# Substitutions in a minibinder against a Paraburkholderia cupin

The target is a cupin domain-containing protein from Paraburkholderia.

Target sequence: MSEPPVEKAPTYRAFTSCDIVAAHALSLAAGWPHGGQGTDGTIVPIDSAPQLEPSGAPLAELLLTPTPHCRNQTDHRSLDGKFTCGTWDSTPYHRLAMSYSHYELMHLLEGSVTFVDETGRPATFSRGDIFLVEQGARCSWESREHVAKVLPFIVWHKAVDRPLITPAG

Starting binder sequence: MTAKEEFKALQEKYERLAKSTDDPEEKFAYAAQMLIIYVDFLDEAPEDEYEEYREMFRSFMRSVL

Predicted structure:
Amino acid sequence: MSEPPVEKAPTYRAFTSCDIVAAHALSLAAGWPHGGQGTDGTIVPIDSAPQLEPSGAPLAELLLTPTPHCRNQTDHRSLDGKFTCGTWDSTPYHRLAMSYSHYELMHLLEGSVTFVDETGRPATFSRGDIFLVEQGARCSWESREHVAKVLPFIVWHKAVDRPLITPAG
Amino acid sequence: MTAKEEFKALQEKYERLAKSTDDPEEKFAYAAQMLIIYVDFLDEAPEDEYEEYREMFRSFMRSVL
């Protein structure tokens, strides 16, 4: 696993704090992936009433609390496999730090989550917030209530092997 | 135009778009698009430019989110 980037910036993700009630649509402009109008050039709405199905939970050895019940629905996956977007939710859990194998832009729909990175700094995000976890970032996750989010995630292939791409929680 | 100049031009475009709206969902969509662009350029960039691209992208994200 790559280590977090060695960037000097104290904050490596952007976010906003807003009270967003309905994050039911992630309409992405044409042009997925970059430079290509390839076969992924359409706007894809995110299902506002998704049929979430069970998905992988964090590795048991990382968990400090009982294994959560995580679910997801994938609304779009680019033909080249680099980009996926959809909805995810989970029951509460606390896991030790792990390295993200993809970039994940998160838009929280319900609940709150606290991340702690390798500098030991906590960052807490709540319903309505939009923030980014960079590929290679190493951080823990703690949620004490049900969390739901909408996310695109994308893999930078030159930096990593092609791991199984799932929403990280 | 070099790849870096193209990246900067795209970043300026999406920064303008994201700042032109107060709708968080529209900002999210523009940020997601710029993330895709960033990774595509990173995939083609030489290793000695990775940090520069990363800093430009982080600046974008701080500016619009």
């Amino acid at each position: 696993m790559s280590e977090p980037p060695v960037e000097k910036a104290p904050t490596y993700r952007a976010f906003t704090s807003c009270d967003i009630v309905a994050a039911h649509a992630l309409s992405l402009a044409a042009g997925w992936p970059h430079g290509g109008q390839g076969t992924d050039g359409t706007i894809v709405p995110i299902d506002s009433a998704p049929q979430l199905e069970p998905s992988g939970a964090p590795l048991a050895e990382l968990l400090l609390t009982p294994t959560p019940h995580c679910r997801n629905q994938t609304d779009h996956r680019s033909l080249d496999g680099k980009f996926t977007c959809g909805t995810w939710d989970s029951t509460p859990y606390h896991r030790l730090a792990m390295s993200y194998s993809h970039y994940e832009l998160m838009h929280l729909l319900e609940g709150s989550v606290t991340f702690v990175d390798e500098t030991g700094r906590p960052a807490t995000f709540s319903r309505g917030d939009i923030f980014l976890v960079e590929q290679g970032a190493r951080c823990s996750w703690e949620s004490r209530e049900h969390v739901a989010k909408v996310l695109p995630f994308i893999v930078w292939h030159k930096a990593v092997d092609r791991p199984l791409i799932t929403p990280a929680g | 135009m070099t790849a870096k100049e193209e990246f900067k031009a795209l970043q300026e475009k999406y920064e303008r778009l994201a700042k032109s709206t107060d709708d968080p969902e529209e900002k999210f969509a523009y940020a997601a698009q710029m993330l895709i662009i960033y990774v595509d350029f990173l995939d083609e960039a030489p290793e000695d430019e990775y940090e520069e691209y990363r800093e430009m992208f982080r600046s974008f994200m701080r500016s619009v989110l």

Every structure and outcome described here is a computed prediction, not a laboratory measurement.

## Trial 1: F28->W, L35->H, L42->W

With these three binder substitutions, predicted affinity falls sharply. In helix 2, F28 rests against a largely nonpolar target patch including L105, I130, V150 and P152, while L35 meets target Y103, L132 and I154, and L42 meets target W156. The variant cannot be placed reliably. Bulky tryptophans may crowd these sites, or polar histidine may suit its greasy surroundings poorly.

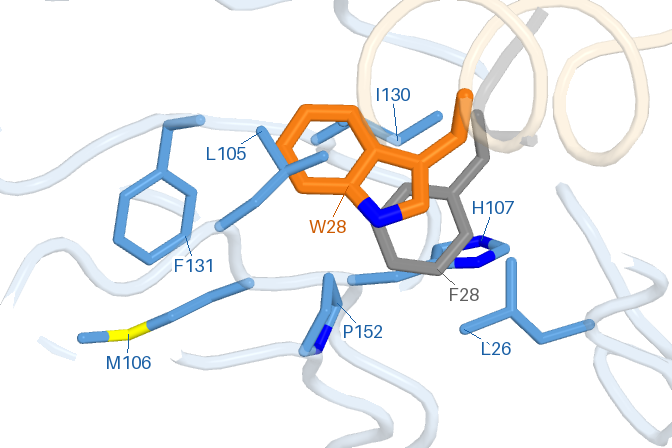
F28->W, overlaid on the earlier pose near target L105, H107 and I130, with the old side chain gray, the new one orange and target residues blue. Here and below, any dashes link polar atoms that lie close in one sampled model; the text counts only contacts that most of the models share.

## Trial 2: R54->Y

Tyrosine at position 54 lowers predicted affinity. The helix 3 arginine only grazes target E134 and W156, whereas tyrosine lies against E134 and hydrogen-bonds to it. However, the binder shifts, and its L35 and M61 leave target L132. The new bond may not repay that lost nonpolar contact.

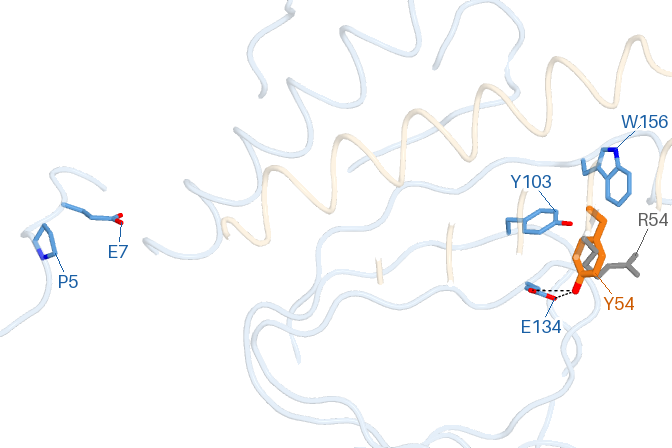
R54->Y near target Y103, E134 and W156.

## Trial 3: Y50->E

Predicted affinity rises with glutamate at position 50. Like tyrosine, this helix 3 residue leans on target W156, but it replaces a hydrogen bond to target K158 with a salt bridge. Charge pairing probably explains the gain, although binder F28 slips off target L26. This variant becomes the working design.

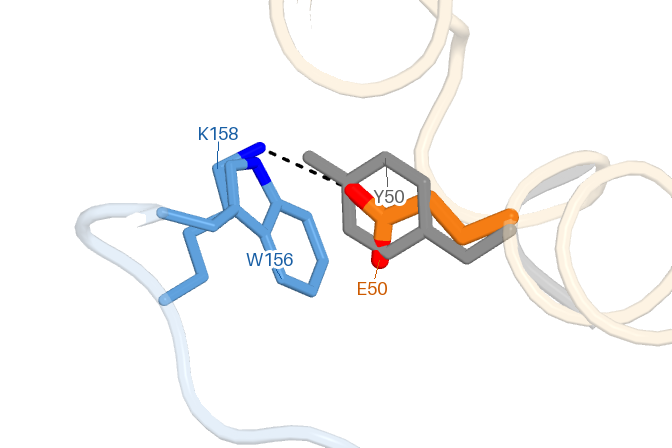
Y50->E beside target W156 and K158, with the old binder overlaid on the new pose.

## Trial 4: E25->D, L35->I, E55->Q

This combination brings a large fall in predicted affinity. Binder D25 gains a hydrogen bond to target H24, I35 trades target L132 for L105, and position 55 stays out of contact. The altered pose also brings binder D40 near target D80. Repulsion between those acids may contribute, as may isoleucine's different branching.

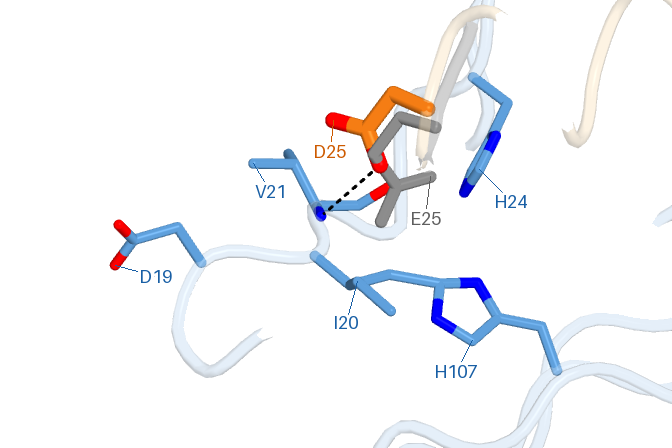
E25->D near target H24 and H107, with the old binder overlaid on the new pose.

## Trial 5: A31->L, A32->I, V39->K

Predicted affinity drops steeply, and no dependable pose emerges. Both helix 2 alanines lightly touch target L105, so larger side chains may lack room. Binder V39 sits against target I154 and W156, a nonpolar setting that probably disfavors a charged lysine.

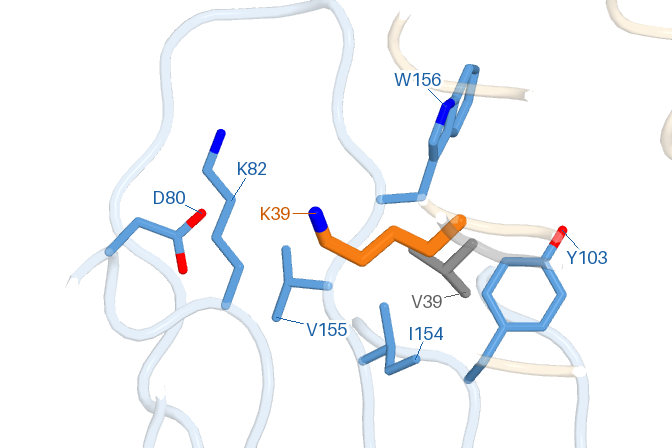
V39->K near target K82, I154 and W156.

## Trial 6: R54->Y

Now made alongside E50, the substitution lowers predicted affinity greatly. Binder R54 contacts target V160 in the working design, while tyrosine again bonds to target E134. The binder moves, and its Y38 loses a hydrogen bond to target Y103. In both backgrounds, the tyrosine's new contact seems to come at the expense of established ones.

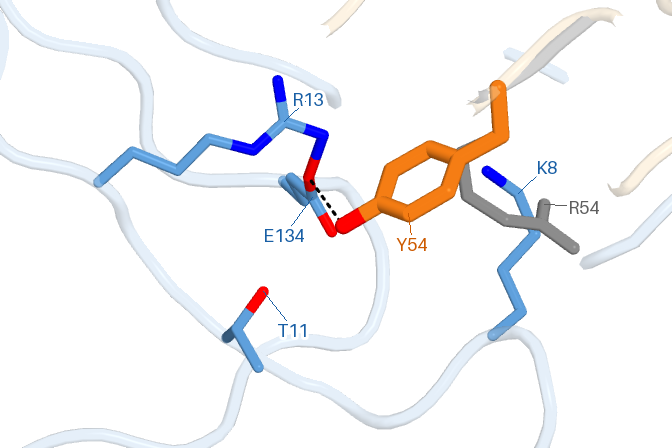
R54->Y near target R13 and E134, with the old binder overlaid on the new pose.

## Trial 7: K27->R, L42->I, R54->Y

Together these cause a steep fall in predicted affinity. Binder R27 loses a faint contact with target I130, I42 leaves target W156, and Y54 meets target R13. Binder Y38 and R58 also lose their links to target Y103 and E134, respectively. Tyrosine 54 is a likely contributor, given its effect alone.

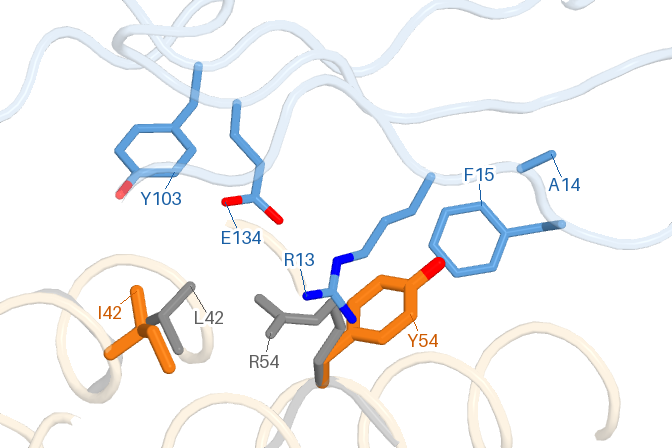
R54->Y and L42->I near target R13, Y103 and E134, with the old binder overlaid on the new pose.

## Trial 8: Q33->L, E44->N, E47->Q

Predicted affinity falls with this set. In helix 2, position 33 moves from target A25 to target L28, and N44 reaches target H34. Position 47 remains clear of the target. Two negative charges disappear and the pose changes, but the contacts offer no clear explanation.

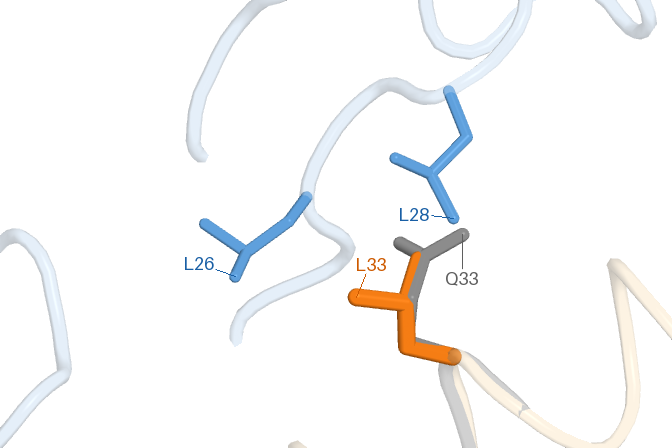
Q33->L near target L26 and L28, with the old binder overlaid on the new pose.

## Trial 9: F28->L, A29->Y, R54->K

The three substitutions raise predicted affinity. Binder L28 keeps phenylalanine's nonpolar patch and adds target F15. Where A29 only brushes target A25, tyrosine reaches target I20 and L26, and binder K54 settles against target W156. Broader nonpolar contact plausibly helps, though no single substitution can be credited. All three enter the working design.

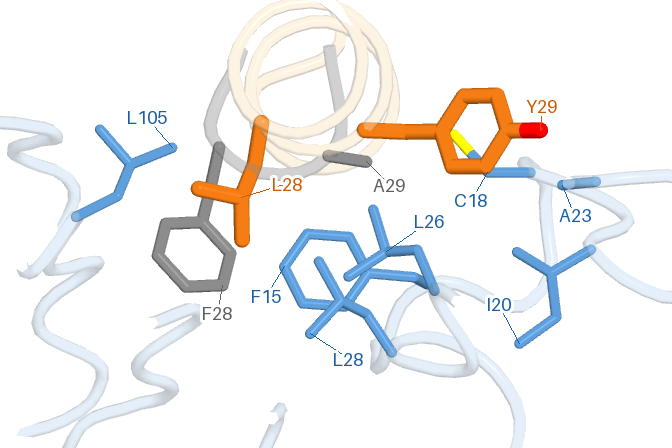
F28->L and A29->Y among target F15, I20, L26 and L105.

## Trial 10: A31->P, E50->P, R58->V

Predicted affinity falls a long way, leaving no trustworthy pose. Prolines at positions 31 and 50 probably disrupt helices 2 and 3. The variant also gives up the charges behind binder E50's salt bridges to target K158 and R162, and binder R58's to target E134.

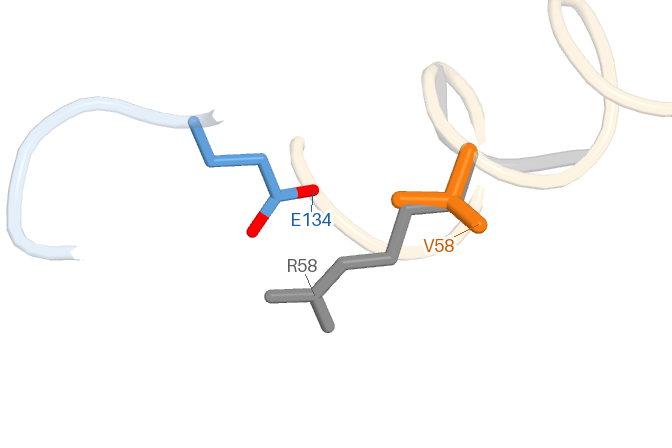
R58->V near target E134, with the variant overlaid on the earlier pose.

## Trial 11: L28->T, Q33->K, E50->I

The result is a large fall in predicted affinity. Small, polar T28 only skims target L105 and I130, leaving most of leucine's patch uncovered. Binder I50 still touches target W156 but cannot form salt bridges. Binder K33 gains contact with target W32, apparently too little compensation.

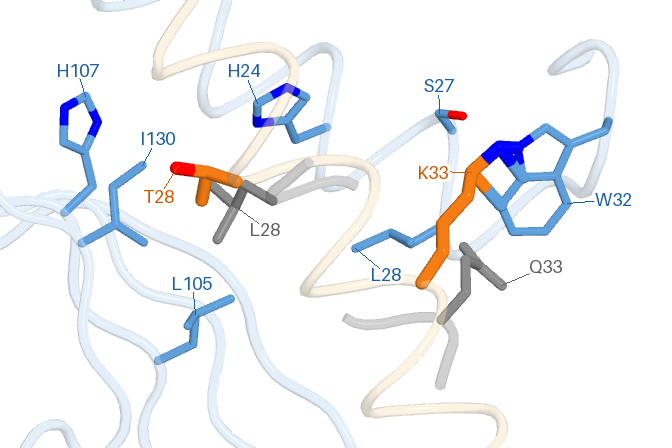
L28->T and Q33->K near target W32, L105 and I130.

## Trial 12: E25->V, F57->K, R58->Y

Here predicted affinity declines sharply. Position 25 moves from target R13 to A22 and A23. In helix 3, K57 abandons phenylalanine's contact with target L132 and takes over the salt bridge to target E134, to which Y58 hydrogen-bonds. Binder E50 and K54 leave target W156, suggesting that satisfying E134 cannot replace the surrounding packing.

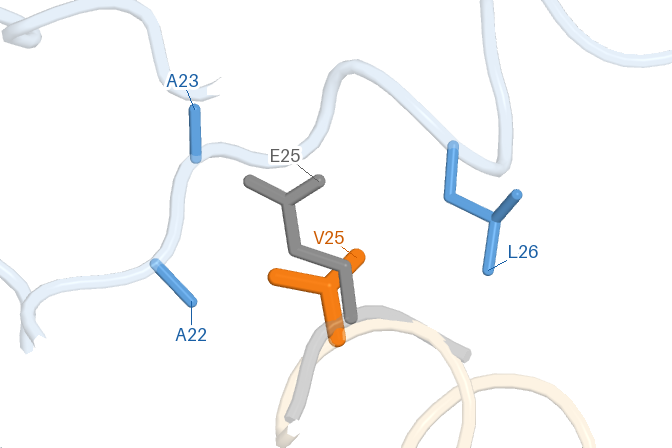
E25->V near target A22, A23 and L26, with the old binder overlaid on the new pose.

## Trial 13: D23->S, D40->H, L42->T

These substitutions cut predicted affinity heavily. Loop position 23 loses only a slight touch on target S17, but binder H40 forfeits aspartate's salt bridge to target K82. Binder T42 still meets target W156 and adds a backbone hydrogen bond to target K158. The missing charge pair and smaller side chain at 42 are both plausible causes.

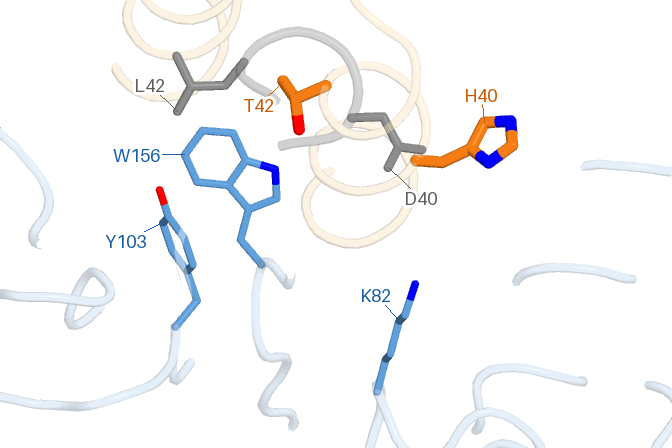
L42->T and D40->H near target K82, Y103 and W156.

## Trial 14: E26->D, E50->K, L65->P

A large drop in predicted affinity follows. Position 26 has no stable target contact either way, and terminal P65 retains little of leucine's contact with target I130. Binder K50 disengages, probably repelled by target K158 and R162. Binder D43 and A45 also lose their links to target K82 and K158, respectively.

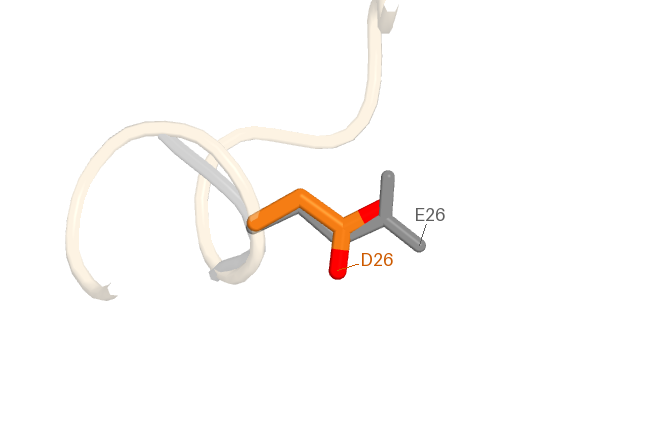
E26->D, with the old binder overlaid on the new pose and no target residue near enough to draw.

## Trial 15: L28->F, I36->L, A45->L

Predicted affinity is far lower for this variant. Binder F28 covers much of the same patch but misses target F15, while L36 extends from target F83 to W32 and I154. In the loop, L45 loses alanine's backbone hydrogen bond to target K158. That loss may matter, but the three effects cannot be separated.

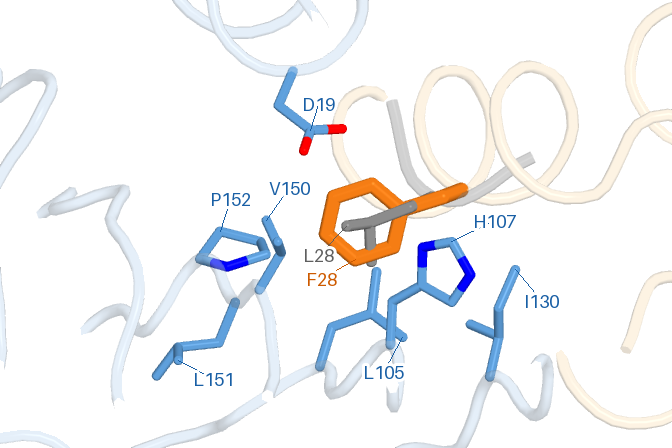
L28->F among target L105, H107, I130 and P152.

## Trial 16: R58->K

Lysine at position 58 makes predicted affinity fall sharply. Both side chains form a salt bridge from helix 3 to target E134, so the contacts do not explain the loss. The pose does change, and arginine's longer reach and broader charged group may hold the helix better.

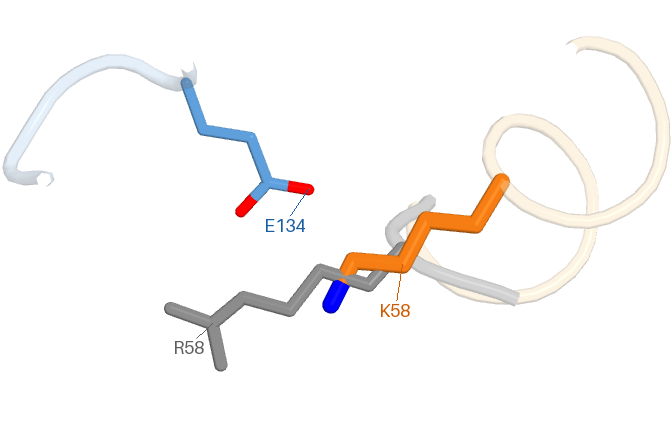
R58->K beside target E134.

## Trial 17: E25->W, Q33->T, D43->V

With this trio, predicted affinity plunges. Binder W25 leaves target R13 for H107, L109 and V150, while T33 loses a marginal contact with target L26. Binder V43 touches target W156 but cannot reproduce aspartate's hydrogen bond to it or its salt bridge to target K82. These polar losses may outweigh tryptophan's added packing.

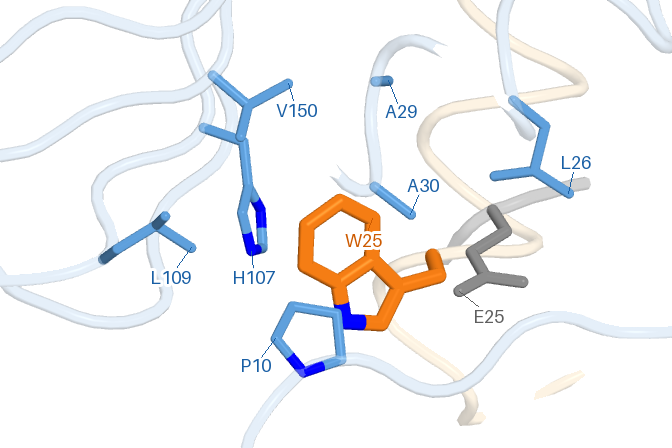
E25->W near target H107, L109 and V150.

## Trial 18: Q11->M, Q33->L, P46->D

Predicted affinity rises with these substitutions. Binder L33 lies against target H24, whereas glutamine only grazes target L26. Neither position 11 in helix 1 nor loop position 46 contacts the target steadily, so any effect from them is probably indirect. Binder L10, P24 and K27 gain contacts with target W32, H107 and I130, respectively. All three substitutions join the working design.

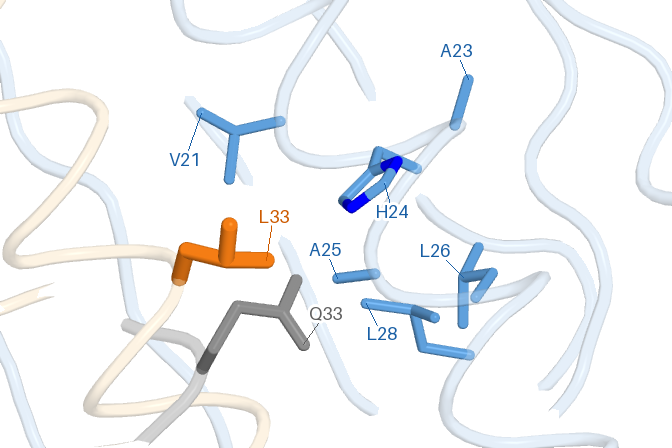
Q33->L near target H24, A25 and L26.

## Trial 19: L33->Q

Restoring glutamine leaves predicted affinity essentially unchanged. Position 33 loses its contact with target H24, and binder L10 and F41 leave target W32. Leucine thus seems unnecessary for the preceding gain, which points toward M11, D46 or both. The working design keeps L33.

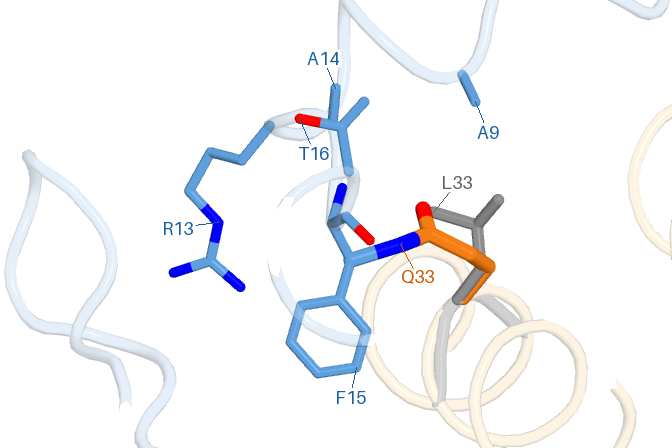
L33->Q near target R13, F15 and T16, with the old binder overlaid on the new pose.

## The best design

The design from trial 18 is the best overall, with a confidently modelled interface and a predicted affinity far above that of the start. It carries Q11->M, F28->L, A29->Y, Q33->L, P46->D, Y50->E and R54->K.

Final binder sequence: MTAKEEFKALMEKYERLAKSTDDPEEKLYYAALMLIIYVDFLDEADEDEEEEYKEMFRSFMRSVL

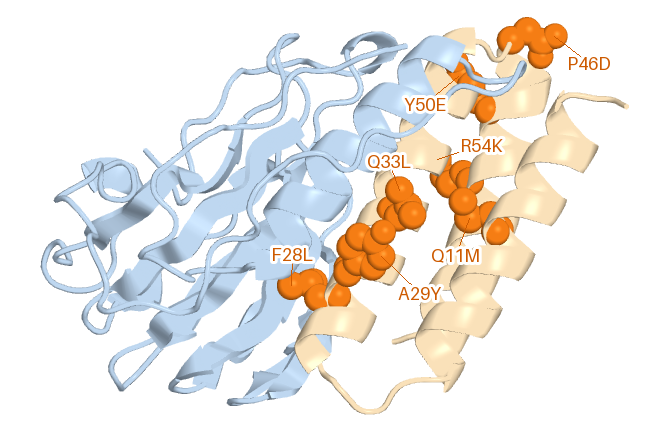
The whole final complex, with the target pale blue, the binder pale orange and side chains that differ from the start as orange spheres.

## What this target wants from a binder

The predictions favor a nonpolar face on helix 2. Binder L28 covers the target patch around L105, I130 and P152, with Y29 against target I20 and V21 and small alanines at 31 and 32. Binder L35, V39 and L42 follow target Y103, I154 and W156, and Y38 hydrogen-bonds to Y103. Binder F57 and L65 add nonpolar contact with target L132 and I130.

Around this face, the predictions favor complementary charges: binder D43 for target K82, E50 for target K158, and arginine specifically at 58 for target E134. Binder A45 supplies a backbone hydrogen bond to target K158, while position 33 accepts leucine or glutamine.

The clearest things to avoid are tyrosine at 54 and lysine at 58, each of which lowers predicted affinity alone. Evidence from combined substitutions also argues, less firmly, against bulky or polar replacements in the nonpolar face, prolines within helices, and loss of the acids at 40, 43 and 50.